# A Two-Helix Minibinder Against a Poribacteria Protein

An aspartate sits in a short, acidic turn between two strands of the target, a putative restriction endonuclease domain-containing protein from a Poribacteria bacterium. The site extends from this turn across a neighbouring helix and loop, and a 69-residue minibinder is modelled lying over it. All structures and binding changes here are computed, and none is measured in the laboratory.

Target sequence: MEKHSNGRQIPFAPTETADLYPESDGKPMAETDLHIQWIIWLRQVLEGYFRQTPDVYLSGNIMMYDIEGPLRTAVSPDILVSFGIGKKARRTYKVWEEGKPPDFVMEFSSKRSYQNDLEGKVAHYAEMGIPEYFLYDVDRRYLPTPLMGFRLVEDAYIEVDPDDDGGLYSEILNLNFHLLDDGIGVYAPDEGVWLQSPADAAIVRAEHAETRAEQAETRAELEAEARQKAEEEILRLQEEITRLKSS

Starting binder sequence: MTREERVRALLRIARAEYDAEAAIIMRKLVATGYDNSREARRESRRLRRQHRELARRFEARVRQIRRNG

Modelled complex:
Amino acid sequence: MEKHSNGRQIPFAPTETADLYPESDGKPMAETDLHIQWIIWLRQVLEGYFRQTPDVYLSGNIMMYDIEGPLRTAVSPDILVSFGIGKKARRTYKVWEEGKPPDFVMEFSSKRSYQNDLEGKVAHYAEMGIPEYFLYDVDRRYLPTPLMGFRLVEDAYIEVDPDDDGGLYSEILNLNFHLLDDGIGVYAPDEGVWLQSPADAAIVRAEHAETRAEQAETRAELEAEARQKAEEEILRLQEEITRLKSS
Amino acid sequence: MTREERVRALLRIARAEYDAEAAIIMRKLVATGYDNSREARRESRRLRRQHRELARRFEARVRQIRRNG
């Protein structure tokens, strides 16, 4: 143990901020495959949408720390978007180092997390000053509506109401989140399209290729039938000509 | 205690009171669950209104504290 001029630190002096701010909480990813797939899906969609936006940081499942020091709270949002801080890779999000909280966070609620996602995190994220907080209940069993959103007004969250077509509009992202039959969809009003992951686009291309192949096969069958009928008619006429000449 | 310190203390107390009341509302809202019964949907709407009203009262209290110290 080493001594210090104004007091004692036991058994050793804290050396680095990493000792106070671990880069993971050591917990396994306890979510189901479906939860992980939805998180990955949305990250890919947002990465594509923000590719040409120069000053936006998009991440998820990194540790976020609200204040400096041992009284800090550690959370790991599933989706985190922060404008104005650059795209450099980060191992943690320390609000005091970045100079601001994230602008948008989203949680994919599960049986294990849904109570805290609505009770604890609504309070905590509002206290941190995060402008928007959205939630999706992947299993559609726990939250009163599977897709919920909150927007910070001054110092408190107010729940986001659906627009006329049932979408939850994120002012921060300029994206509409929609509850669909088998999940969520994200519509970009500035582009006039539903956003797709690379995997989504590949599936659509394969389906379109199958449809075109079926149509071409049907057309080829119809053309073959027409050709056969034309050939039969030619033979009939040739026989008629032969008969007329011999008589 | 300075005026600034007094205002900060009053805001902390107001936030703690708001958080406690909001947590009760949210716990009740979670307890309605994903239930399509008319009773559950009515209770959910009532709780969501209560949450919005609580937030408005909290905002008004914050503005009063900042104005009056």

The aspartate is the target's D155. In the starting model, the binder's second helix runs past it and the nearby acids E154, E159 and D161, while the first helix crosses the target's L118, E119 and F150. Each variant is built on the best design so far and compared with it.

## Y18L and R52P

According to the structural model, Y18L and R52P together greatly decrease binding. The binder's Y18, in the first helix, only grazes the target's A156 and Y157. R52, in the second, rests on I158, hydrogen-bonds to the E159 backbone and forms a salt bridge with D161. The variant cannot be placed reliably. Proline removes the charge and tends to break helices, making it the likelier cause, though neither substitution is tested alone.

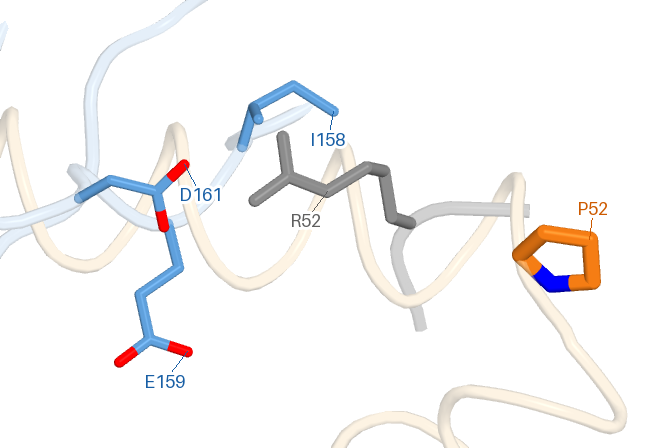
R52P, overlaid on the earlier design's pose near I158, E159 and D161, with the old side chain gray, the new one orange and target residues blue. Here and below, any dashes link polar atoms that lie close in one sampled model; only those that persist from model to model count as bonds in the text.

## H51V

H51V is predicted to weaken binding sharply. The second-helix histidine brushes the target's F150 and Y157, whereas valine makes no lasting contact. The binder moves, and its R27 loses a salt bridge to the target's E119. So light a contact hardly explains the loss; histidine may help set how the binder sits.

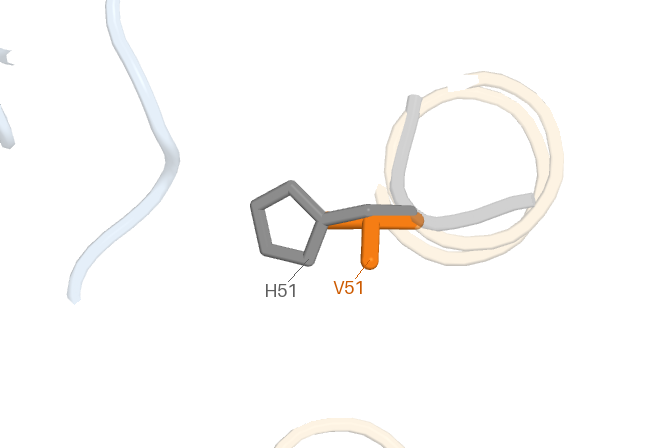
H51V, with the old binder overlaid on the new pose and no target residue near enough to draw.

## M26W and R27Y

M26W with R27Y likely makes a much looser binder. In the first helix, M26 nestles against the target's L118, E119 and F150, and R27 pairs with E119. The model finds no dependable placement for the variant. Rigid tryptophan may not fit where flexible methionine does, and tyrosine cannot replace the positive charge.

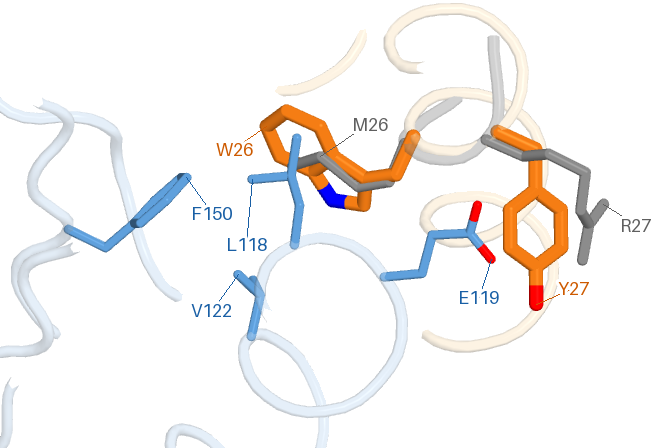
M26W and R27Y, overlaid on the earlier design's pose beside the target's L118, E119, V122 and F150.

## V30Y and A55V

In the model, V30Y and A55V together reduce binding greatly. The binder's V30 sits against the target helix at Y114, Q115 and L118, while A55, in the second helix, skims A156, Y157 and I158. The variant's position is uncertain. Both substitutions add bulk, so crowding at either spot is plausible.

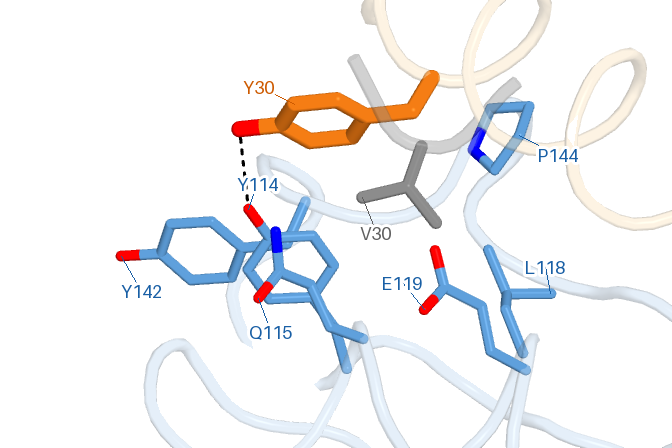
V30Y among the target's Y114, Q115, L118, E119, Y142 and P144.

## R15Y and V62H

R15Y with V62H is expected to weaken binding severely. The binder's R15, in the first helix, donates a hydrogen bond to the backbone of the target's D155, which V62 just reaches from the second helix. No trustworthy complex emerges. Losing a long, positive donor beside an acidic turn may be responsible, but the histidine could also contribute.

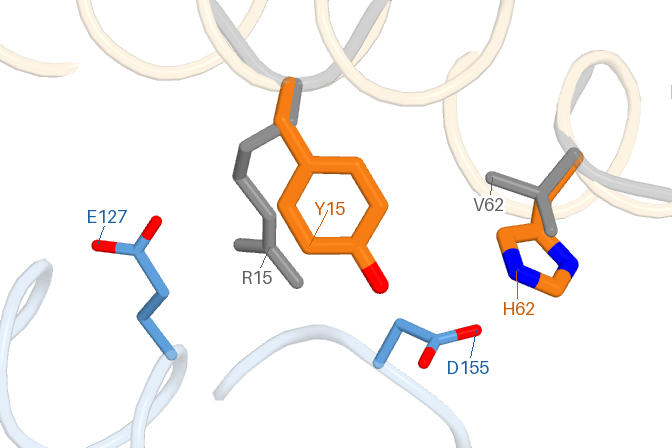
R15Y and V62H, overlaid on the earlier design's pose near the target's E127 and D155.

## D19N

D19N likely makes the binder a tighter one. The first-helix aspartate lies close to the target's E127, a pairing of like charges. Asparagine, similar in shape but neutral, touches A123 and E127 lightly, and the binder's R15 now settles against E127. The gain probably comes from relieved repulsion. D19N is carried forward in the best design so far.

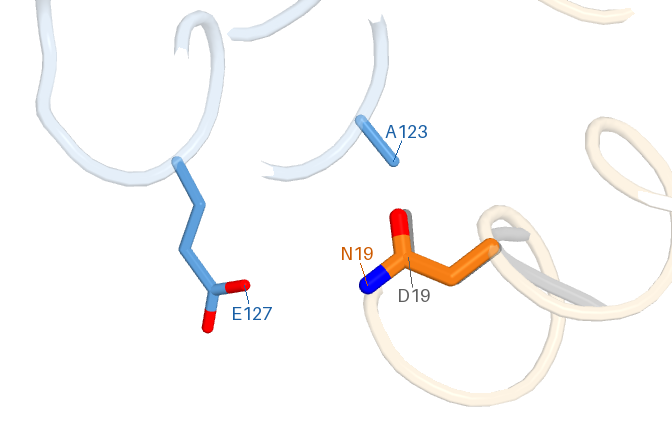
D19N beside the target's A123 and E127.

## R66Y

According to the model, R66Y greatly decreases binding. Near the end of the second helix, R66 forms a salt bridge with the target's D155; tyrosine merely grazes E154. The binder shifts, and its R15 loses its hold on both E127 and the D155 backbone. A positive partner for D155 appears to steady the wider interface.

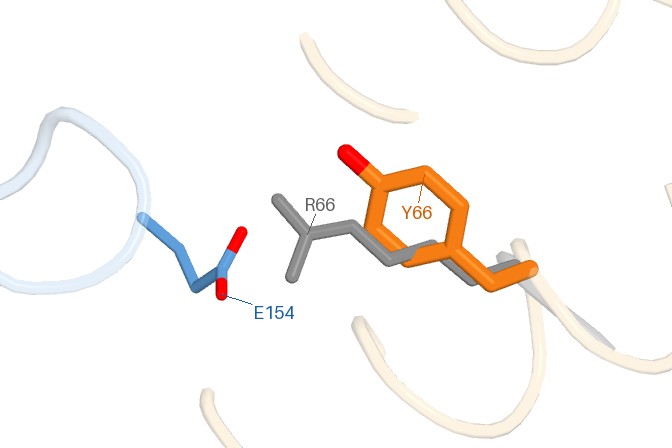
R66Y near the target's E154, with the old binder overlaid on the new pose.

## R15Q

R15Q is predicted to weaken binding greatly. Glutamine still lies against the target's E127 but loses arginine's hydrogen bond to the D155 backbone. This single substitution shows that polarity alone is insufficient in the model. Arginine's reach, its charge or both seem necessary between these acids.

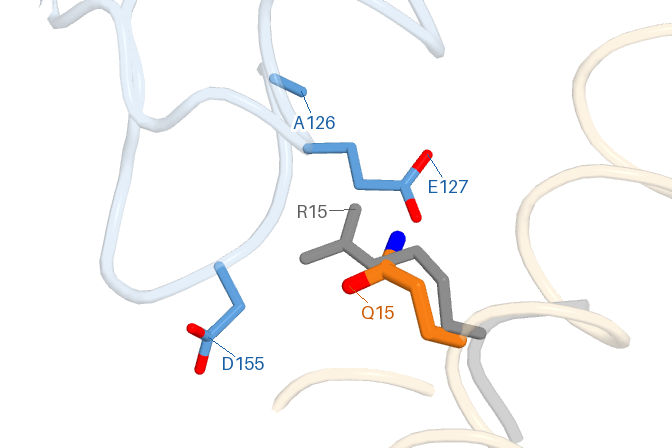
R15Q with the target's A126, E127 and D155.

## Y34F and F58Q

Y34F with F58Q likely makes a looser binder. From the loop between the binder's helices, Y34 leans on the target's R140, R141 and P146; phenylalanine, lacking the hydroxyl, lies against Y114 and Y142 instead. In the second helix, F58 covers D155 and A156, but glutamine keeps only A156. R15 also loses its backbone hydrogen bond. Either substitution could account for the decline.

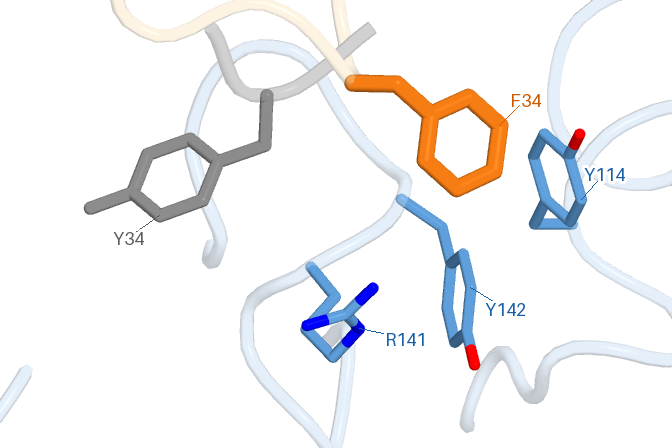
Y34F near the target's Y114, R141 and Y142, with the old binder overlaid on the new pose.

## N19L and S44R

The model indicates that N19L and S44R together greatly decrease binding. Both original residues make only glancing contacts, N19 with the target's A123 and E127, and the second-helix S44 with P144. The variant has no well-defined placement. Leucine may suit the acidic neighbour poorly, or arginine may crowd the target loop; the contacts do not settle which.

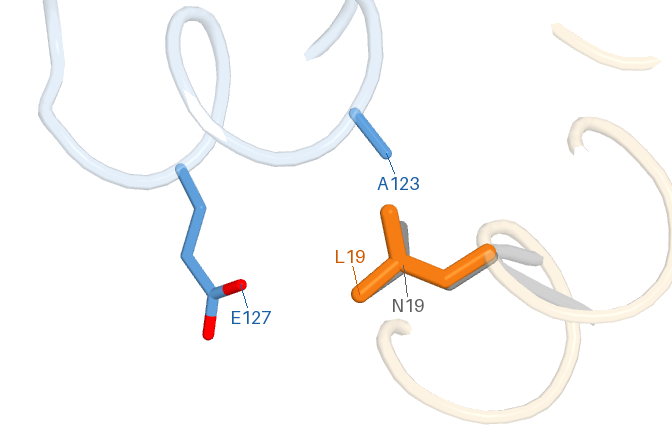
N19L, overlaid on the earlier design's pose near the target's A123 and E127.

## Y18N

Y18N weakens predicted binding. Tyrosine's light touch on the target's A156 and Y157 disappears with the smaller asparagine. The binder's N19 moves against A123, but R15 leaves E127. The ring may help position the first helix despite making little direct contact.

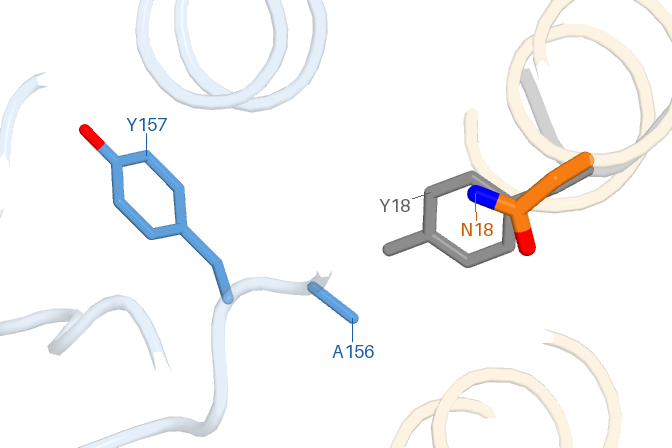
Y18N near the target's A156 and Y157.

## R63Q

R63Q is likely to make the binder much looser. The second-helix arginine forms a salt bridge with the target's E154, while neutral glutamine finds no stable partner. The binder repositions, and R15 again loses E127 and the D155 backbone. New hydrogen bonds, from the binder's Y18 to the Y157 backbone and from H51 to E159, do not compensate. The charge pair seems to anchor this end of the helix.

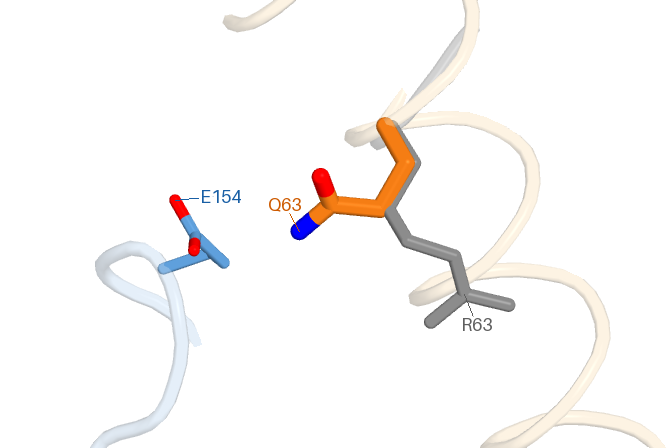
R63Q near the target's E154, with the old binder overlaid on the new pose.

## R27E and Y34R

According to the structural model, R27E and Y34R together decrease binding sharply. Glutamate at binder position 27 gives up the salt bridge and brings a like charge near the target's E119. Arginine at 34 leaves R140, R141 and P146 and just brushes Y114 and Q115, perhaps repelled by the target's arginines. Both substitutions plausibly mismatch the local charge, though their effects cannot be separated.

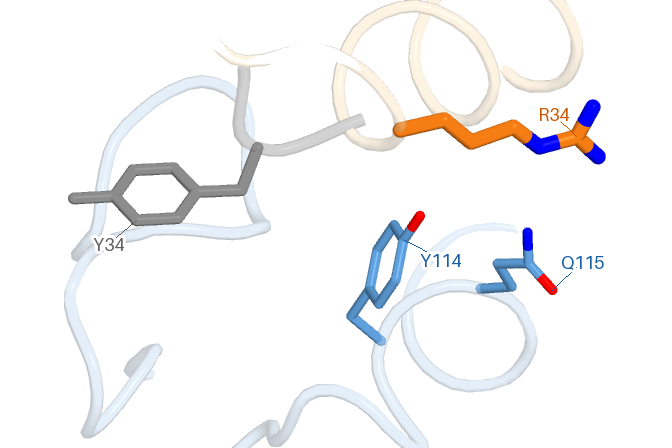
Y34R near the target's Y114 and Q115, with the old binder overlaid on the new pose.

## E59Q and V62R

E59Q with V62R is predicted to strengthen binding. Both lie in the second helix, facing the acidic turn. E59 rests against the target's V153, whereas glutamine hydrogen-bonds to the V153 backbone and lies against E154 and A156. V62 scarcely reaches D155, whereas arginine lies along it and forms a salt bridge, as the binder's R66 loses its own.

Removing a negative charge and adding a positive one should both suit this surface, so neither earns the credit alone. Both join D19N in the best design so far.

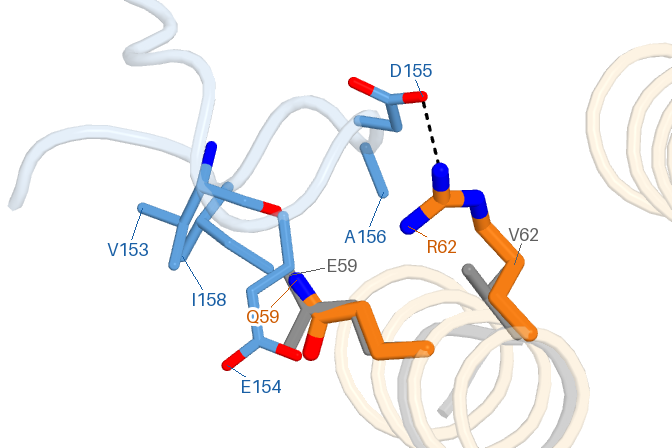
E59Q and V62R with the target's V153, E154, D155, A156 and I158.

## R48N and Q59N

R48N with Q59N likely makes a far looser binder. In the second helix, R48 hydrogen-bonds to the target's T145 and forms a salt bridge with E159; asparagine offers only a hydrogen bond to E159. N59 keeps the bond to the V153 backbone and adds one to the D155 backbone, but loses A156. The binder's M26 also leaves F150. The lost salt bridge is a reasonable suspect, although both side chains are shortened.

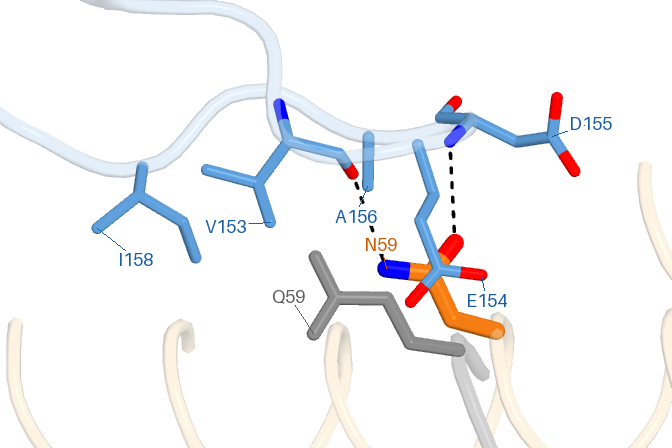
Q59N with the target's V153, E154, D155, A156 and I158.

## L29F and F58P

In the model, L29F and F58P together reduce binding greatly. The first-helix L29 fits against the target's P144, and F58 covers D155 and A156. The variant cannot be positioned with any certainty. Proline probably distorts the second helix as well as removing the ring, and phenylalanine may be too large at 29.

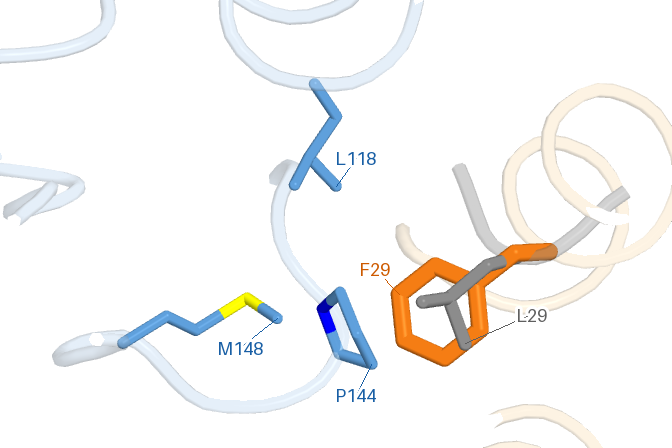
L29F, overlaid on the earlier design's pose near the target's L118, P144 and M148.

## Q64A

Q64A leaves predicted binding essentially unchanged. Neither glutamine nor alanine at this second-helix position makes a persistent contact with the target, and both suit a helix. The substitution is not carried forward.

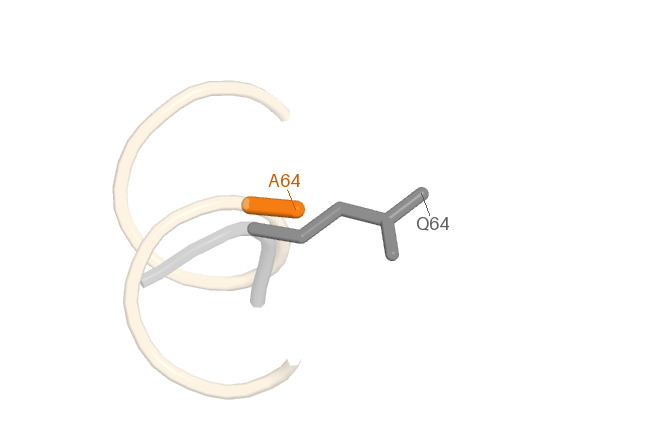
Q64A, with no target residue near enough to draw.

## What the target wants from a binder

The best design overall carries D19N, E59Q and V62R. It is predicted to bind far better than the starting design, with a confidently modelled interface.

Final binder sequence: MTREERVRALLRIARAEYNAEAAIIMRKLVATGYDNSREARRESRRLRRQHRELARRFQARRRQIRRNG

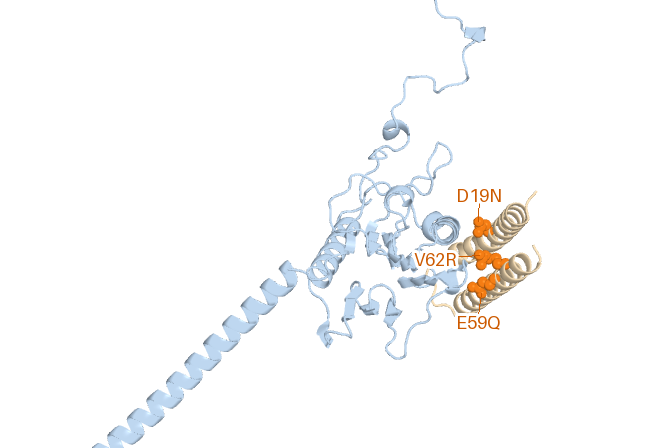
The final complex, with the target pale blue, the binder pale orange and side chains that differ from the start as orange spheres.

Above all, the predictions favor arginines facing the target's acids. The binder's R15 spans E127 and D155, R63 pairs with E154, and R62 takes over D155 from R66. Single substitutions support R15, R63 and, before R62 arrives, R66. The pairings of R27 with E119, R48 with E159 and R52 with D161 also look valuable, but are altered only in combination. At binder positions 19 and 59, the favored design has neutral amides in place of acids.

The nonpolar contacts appear to need modest side chains: the binder's M26 against L118 and F150, L29 against P144, and V30 against Y114 and L118. The favored design also keeps Y34 at the target's R140–R141 loop and F58 over D155 and A156. Y18 and H51 are worth retaining despite their slight contacts.

The predictions argue against acids facing acids, leaving the target's acids without positive partners and, more tentatively, prolines within the second helix or extra bulk at snug contacts.